Side-chain swaps in a nanobody against an HTH hxlR-type protein

The target was a bacterial HTH hxlR-type domain-containing protein.

Target sequence: MGKRKENSTNMLNEKTLMECELLYAVCKIGGRWKLLILCKLENGKLRFSEIKRIIPQITERMLALQLRELEKDGLVKRTVYAEVPPRVDYELTDISKELIPVWRQLEDWAVKHKKSVAE

Starting nanobody, numbered sequentially along the chain: AVQLQASGGGFVQPGGSLRLSCAASGFTLRIDGMGWFRQAPGKEREFVSAIYASGGSPYYADSVKGRFTISRDNSKNTVYLQMNSLRAEDTATYYCAAPDEGGDFDPEDLKYWGQGTQVTVSS

The predicted pose of the binder on its target:
């Protein structure tokens, strides 16, 4: 009766990484732009140019890349409307709407942190 | 930088056909939507047709639906406009245009425009 080795270094590392839900969240919504883009979509769908106007610091190339990643991860929905010429907008998915209270808490913490470092 | 090169214009009799092409260079992954506008002398530029690389149905202005067909070769990042049953009112300069990836075909937001190619339909 042959026994298989189960505790390889690769296997344990993968299980440890997959079990860290905070790391998973940071991988999906972290970085300079993703939460900001999601926040700007809170009140409804916006076209690409409208998002760019309310986040003027992001380049159009970076905005396009960030939106593509957010769509791939199921956090943003891109819709092409049957109009002439065609219109495109972006909106939060249902799962990303569940982040709204989360980023509100982050905003509250940021206010507190700014006060603490201003003395 | 992205550049759009339009070609295929010419002189044709009413009822004839022409095929326009528009090749994009620079970054193929950055251009998802590509399309055509036209402008006759003394008239405003108008939308003709558009197609997205990400799939879906092509889009046509009512004035060309059924006569024009847009298609795309993603391997060459090139779109084609097959224009059949041409009429005198199709006489115009035809412009290839594209938004940034993620954008749409609002003329005020279109970033990339090719030089025009002339189509003349005359008996």

All structures and outcomes here were predicted rather than measured, and real binding may differ.

The first mutant carried G33->F in CDR1, and the modelled interface improved over the starting design. Glycine had made no lasting contact, whereas the phenylalanine lay against target P86 and V88. An aromatic ring suits these nonpolar side chains and probably covered surface that glycine had left bare. Binder Y52 also gained a hydrogen bond to target R78. This mutant became the reference, the design on which further swaps were made and judged.

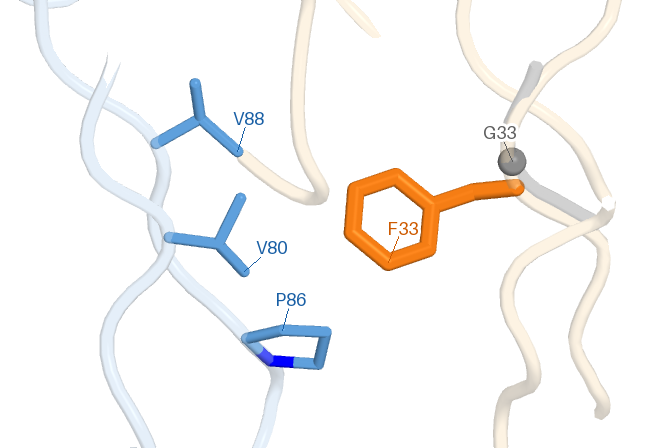
G33->F beside target V80, P86 and V88, with the old side chain gray, the new one orange and target residues blue. Dashes in these pictures mark polar contacts in a single prediction; a bond that most other predictions lack is treated as absent in the text.

With F33->L and D104->K together, the modelled interface deteriorated sharply. In the reference, F33 covered target P86 and V88, while D104 in CDR3 formed a salt bridge with target R47, leaned on R87 and V88, and hydrogen-bonded to the V88 backbone. The mutant could not be placed reliably on the target. A lysine near two arginines would be expected to repel them, but losing the ring may also have mattered. Neither swap was kept.

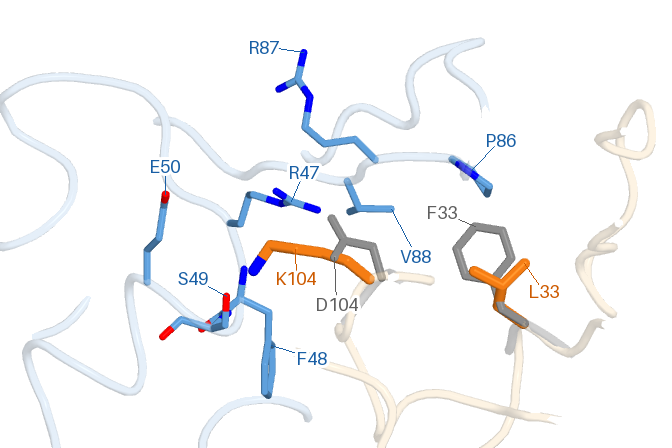
D104->K and F33->L overlaid on the reference pose, near target R47, P86, R87 and V88.

G102->K, in CDR3, caused a large deterioration of the modelled interface and was dropped. The glycine backbone had hydrogen-bonded to target Y90, and with lysine no dependable binding position emerged. The loop may need glycine's small size or backbone freedom to approach that closely.

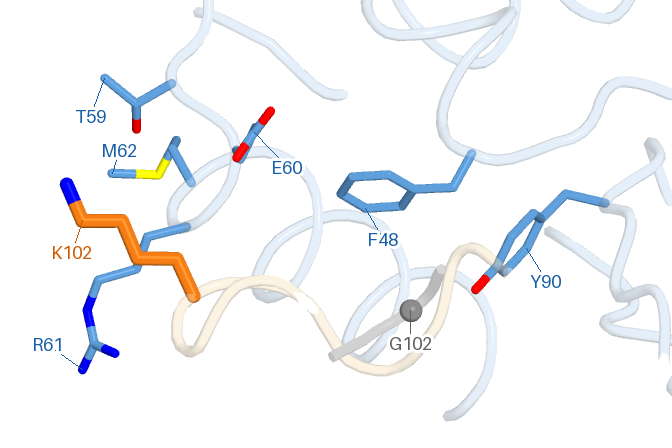
G102->K superimposed on the reference pose, among target residues including F48, E60, R61 and Y90.

One residue along, G103->S made the modelled interface deteriorate steeply. The glycine had only grazed target F48 and V88, and the mutant's placement was too uncertain to read new contacts from it. Such light contact did not explain so large a loss. The reference stood.

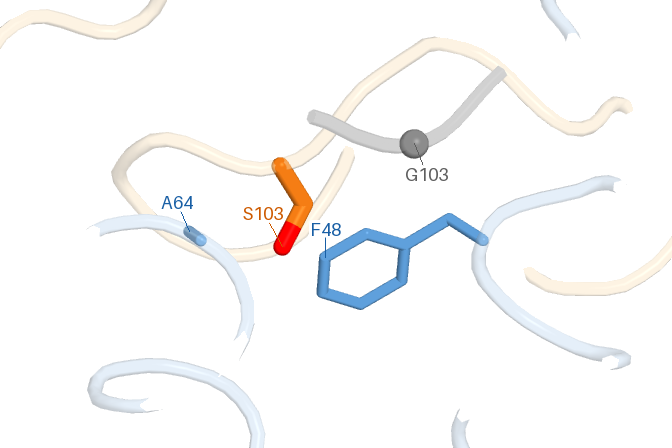
G103->S laid onto the reference pose, with target F48 and A64.

The next mutant combined E101->S with G103->A, and the modelled interface deteriorated. Binder E101 had formed a salt bridge with target R68 and rested against A64, while G103 had made only glancing contact. No trustworthy pose remained. Serine is short and uncharged and could not replace that salt bridge, though its effect could not be separated from the alanine's. Both swaps were discarded.

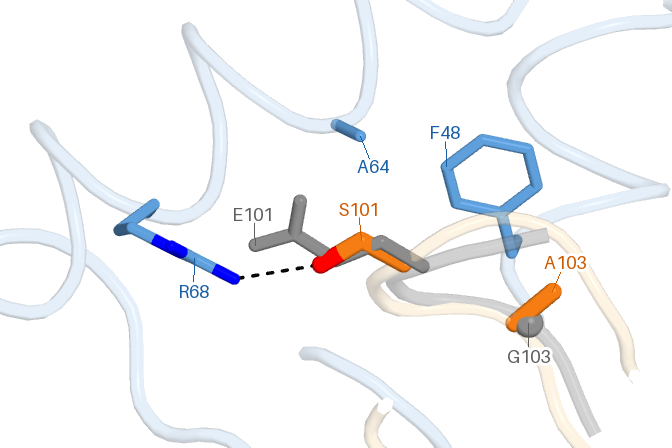
E101->S and G103->A with target F48, A64 and R68.

With F105->Y in CDR3, the modelled interface deteriorated greatly, so phenylalanine stayed. Its ring had sat against target P85 and P86, a typical pairing of an aromatic with prolines, whereas the tyrosine mutant had no settled position. The added hydroxyl may have lacked room or a hydrogen-bonding partner there.

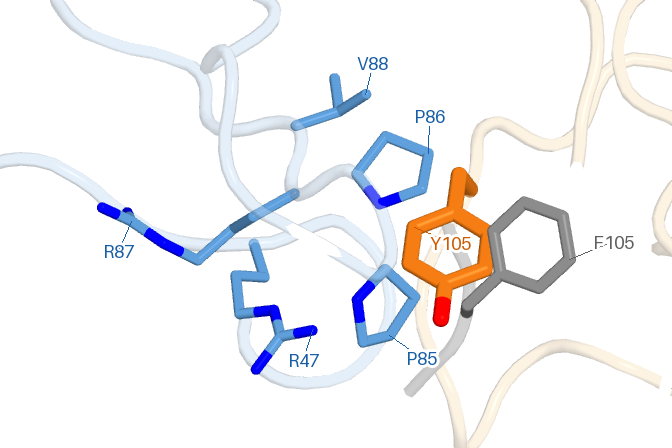
F105->Y overlaid on the reference pose, beside target R47 and P85 through V88.

Pairing T28->Y in CDR1 with D104->V brought a severe deterioration of the modelled interface. Binder T28 had merely brushed target R61, while D104 had engaged target R47, R87 and V88. The mutant gave no reliable complex and was set aside. Valine, like lysine, cannot supply aspartate's charge or accept a side-chain hydrogen bond, which suggested that D104 mattered, although neither replacement was tested alone.

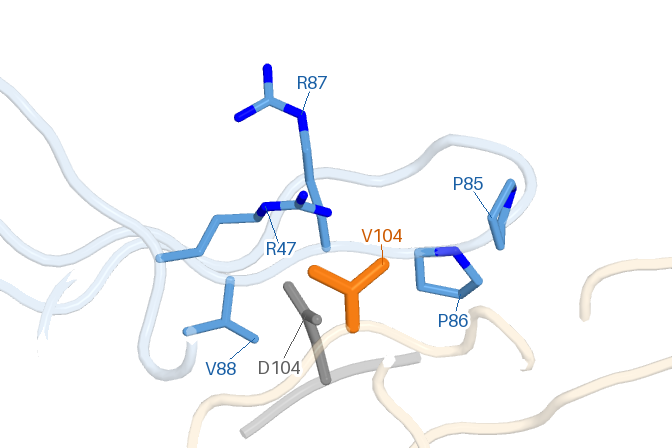
D104->V with target R47 and P85 through V88.

After D109->L, late in CDR3, the modelled interface deteriorated markedly. The aspartate had rested against target S49, and the leucine mutant could not be positioned with any confidence. A larger, nonpolar side chain may have been a poor neighbour for that small polar residue, though one contact hardly accounted for the size of the loss. The reference kept D109.

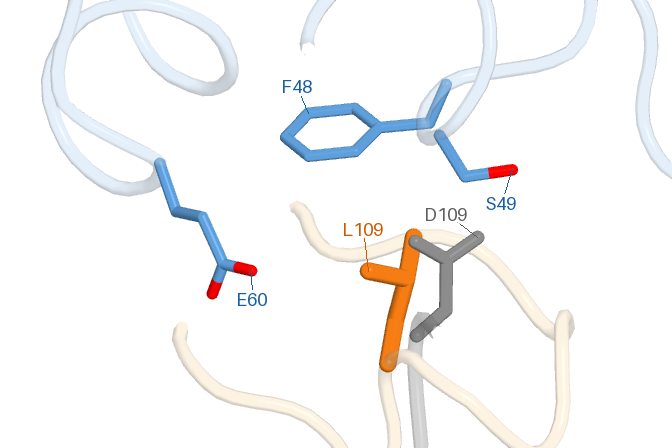
D109->L with target F48, S49 and E60.

G103->S then returned alongside D106->L, also in CDR3, and the modelled interface improved. Serine now settled against target F48, which glycine had only skimmed. D106 had lain against target R47, forming a salt bridge with it and a hydrogen bond to S49. Leucine gave up those polar bonds and lay along target R47 and R87, plausibly using the nonpolar stems of the arginines. Binder D109 traded its packing against target S49 for a salt bridge with R47, while binder R30 came near the like-charged target R78.

Because G103->S alone had fared so badly on the same reference, the leucine appeared to make the difference in this pair. Whether serine added anything to leucine remained unknown. Both swaps entered the new reference.

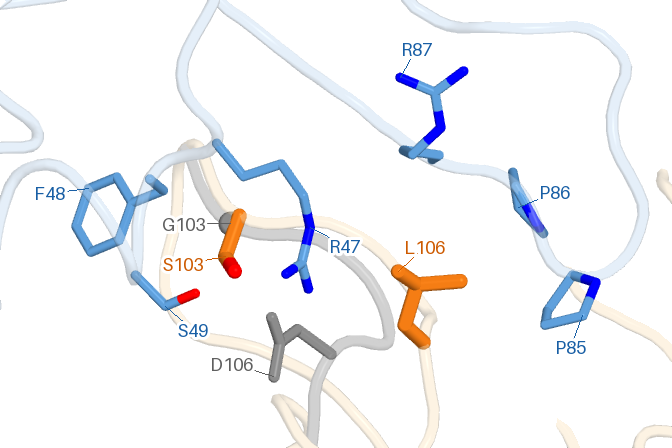
D106->L and G103->S with target R47, F48, S49 and R87.

Y52->L in CDR2 came with P107->L in CDR3, and together they improved the modelled interface. The tyrosine had leaned on target R78 and hydrogen-bonded to it, whereas its replacement only just reached target V80. The proline had grazed target P85, and leucine there made no consistent contact. These changes did not explain the gain. Removing the proline may have let CDR3 sit more comfortably, but neither swap could be credited alone. The double mutant became the reference.

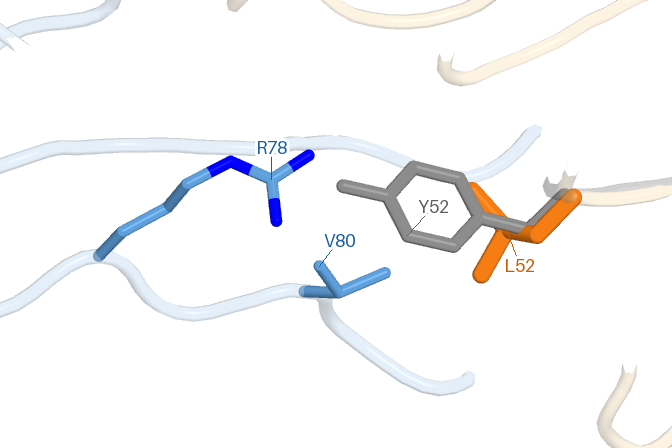
Y52->L with target R78 and V80.

With D100->G in CDR3, the modelled interface deteriorated. The aspartate had pressed against target F48 and E60, despite sharing a negative charge with the latter, and glycine kept no regular contact. Any relief from repulsion was apparently outweighed by the lost packing or by a looser loop. D100 was retained.

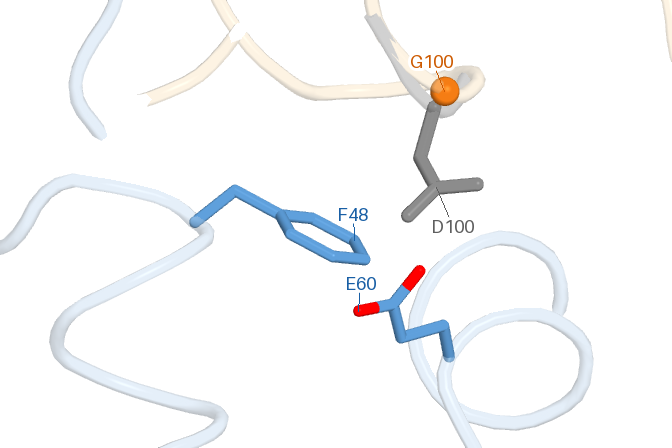
D100->G with target F48 and E60.

D32->E in CDR1, combined with G55->N in CDR2, led to a deterioration of the modelled interface. D32 had formed a salt bridge with target R78, which the glutamate scarcely touched. Binder position 55 made no sustained contact as either residue. Since glutamate kept the charge, its extra length may have spoiled the geometry of the bridge, although a cost from the asparagine could not be excluded. Neither swap was carried forward.

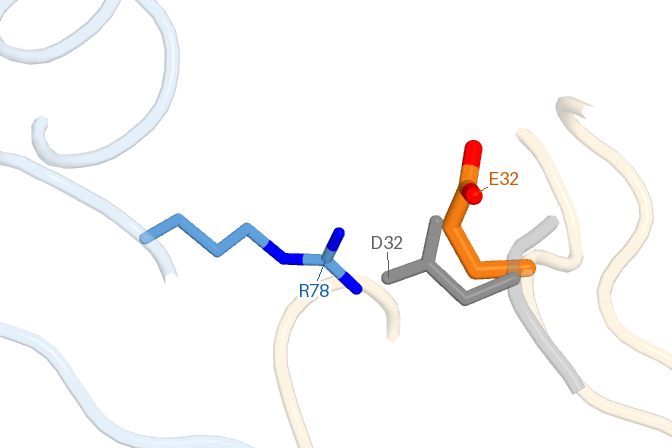
D32->E with target R78.

The single swap L29->S, in CDR1, made the modelled interface deteriorate heavily and was rejected. Leucine had no persistent contact with the target, yet the serine mutant lacked a credible pose, so direct contacts offered no explanation. A hydrophobic residue here often tucks into the nanobody and supports CDR1, and serine may have unsettled the loop bearing D32 and F33.

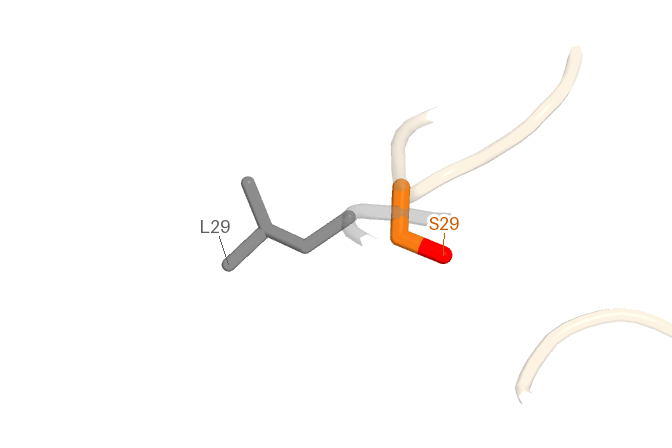
L29->S overlaid on the reference pose, with no target residue near enough to draw.

When P58->T in CDR2 was paired with P99->T in CDR3, the modelled interface deteriorated by a wide margin. Neither position engaged the target steadily, before or after. However, binder D100 lost its packing against target F48 and E60, and binder E101 came away from target A64. Proline restricts the backbone, so P99 may have held these neighbours in place, though the swap at 58 could also have contributed. Both prolines stayed.

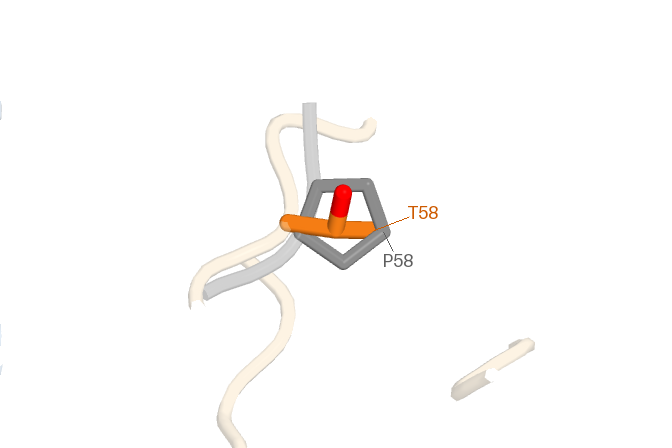
P58->T, with no target residue close enough to show.

Two CDR1 swaps, R30->S and D32->E, produced a large deterioration of the modelled interface. Binder R30 had lightly touched target R68, and D32 had been bridged to target R78. The mutant's position was too doubtful to assign contacts. Both mutants containing E32 had now lost ground, consistent with a preference for the shorter aspartate, but each had carried a second swap. The reference was unchanged.

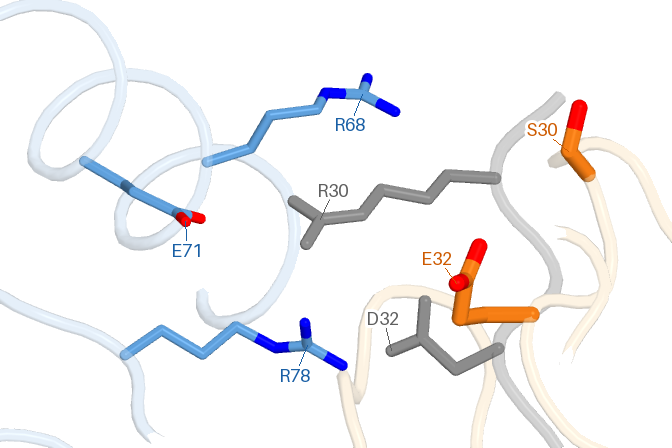
R30->S and D32->E superimposed on the reference pose, with target R68, E71 and R78.

The best design overall carried G33->F, Y52->L, G103->S, D106->L and P107->L. Its modelled interface was greatly improved over the start, although it was predicted with only moderate confidence.

Final sequence: AVQLQASGGGFVQPGGSLRLSCAASGFTLRIDFMGWFRQAPGKEREFVSAILASGGSPYYADSVKGRFTISRDNSKNTVYLQMNSLRAEDTATYYCAAPDEGSDFLLEDLKYWGQGTQVTVSS

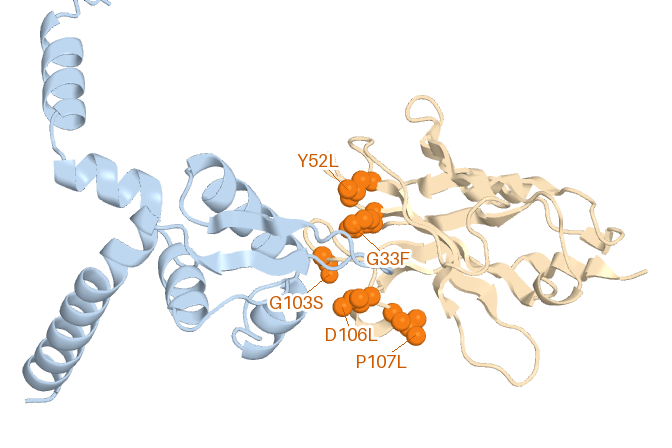
The whole final complex, with the target pale blue, the binder pale orange and the side chains that differ from the start as orange spheres.

The predictions favored a binder that surrounded the target's V84 to V88 stretch, above all P86, with aromatic and other nonpolar side chains. Binder F33, framework F47, A50, Y59 and F105 all met that proline, and F33 was the only swap to bring a gain by itself. Around this patch they favored acidic residues facing target arginines: binder D32 at R78, E101 at R68, and E108 and D109 at R47. Leucine at binder position 106, together with serine at 103, was preferred to the original aspartate and glycine. CDR3 was also held by hydrogen bonds from its G102 backbone to target Y90 and from D104 to the target V88 backbone, and by D100 lying against target F48 and E60.

The predictions disfavored lysine at binder position 102, tyrosine at 105, leucine at 109, glycine at 100, and serine at 103 without L106. Less certainly, because the swaps came in pairs, they argued against lengthening D32 or removing the acids at 101 and 104. They also favored keeping L29 and the P58 and P99 pair, which made no steady contact but may have shaped the loops that did.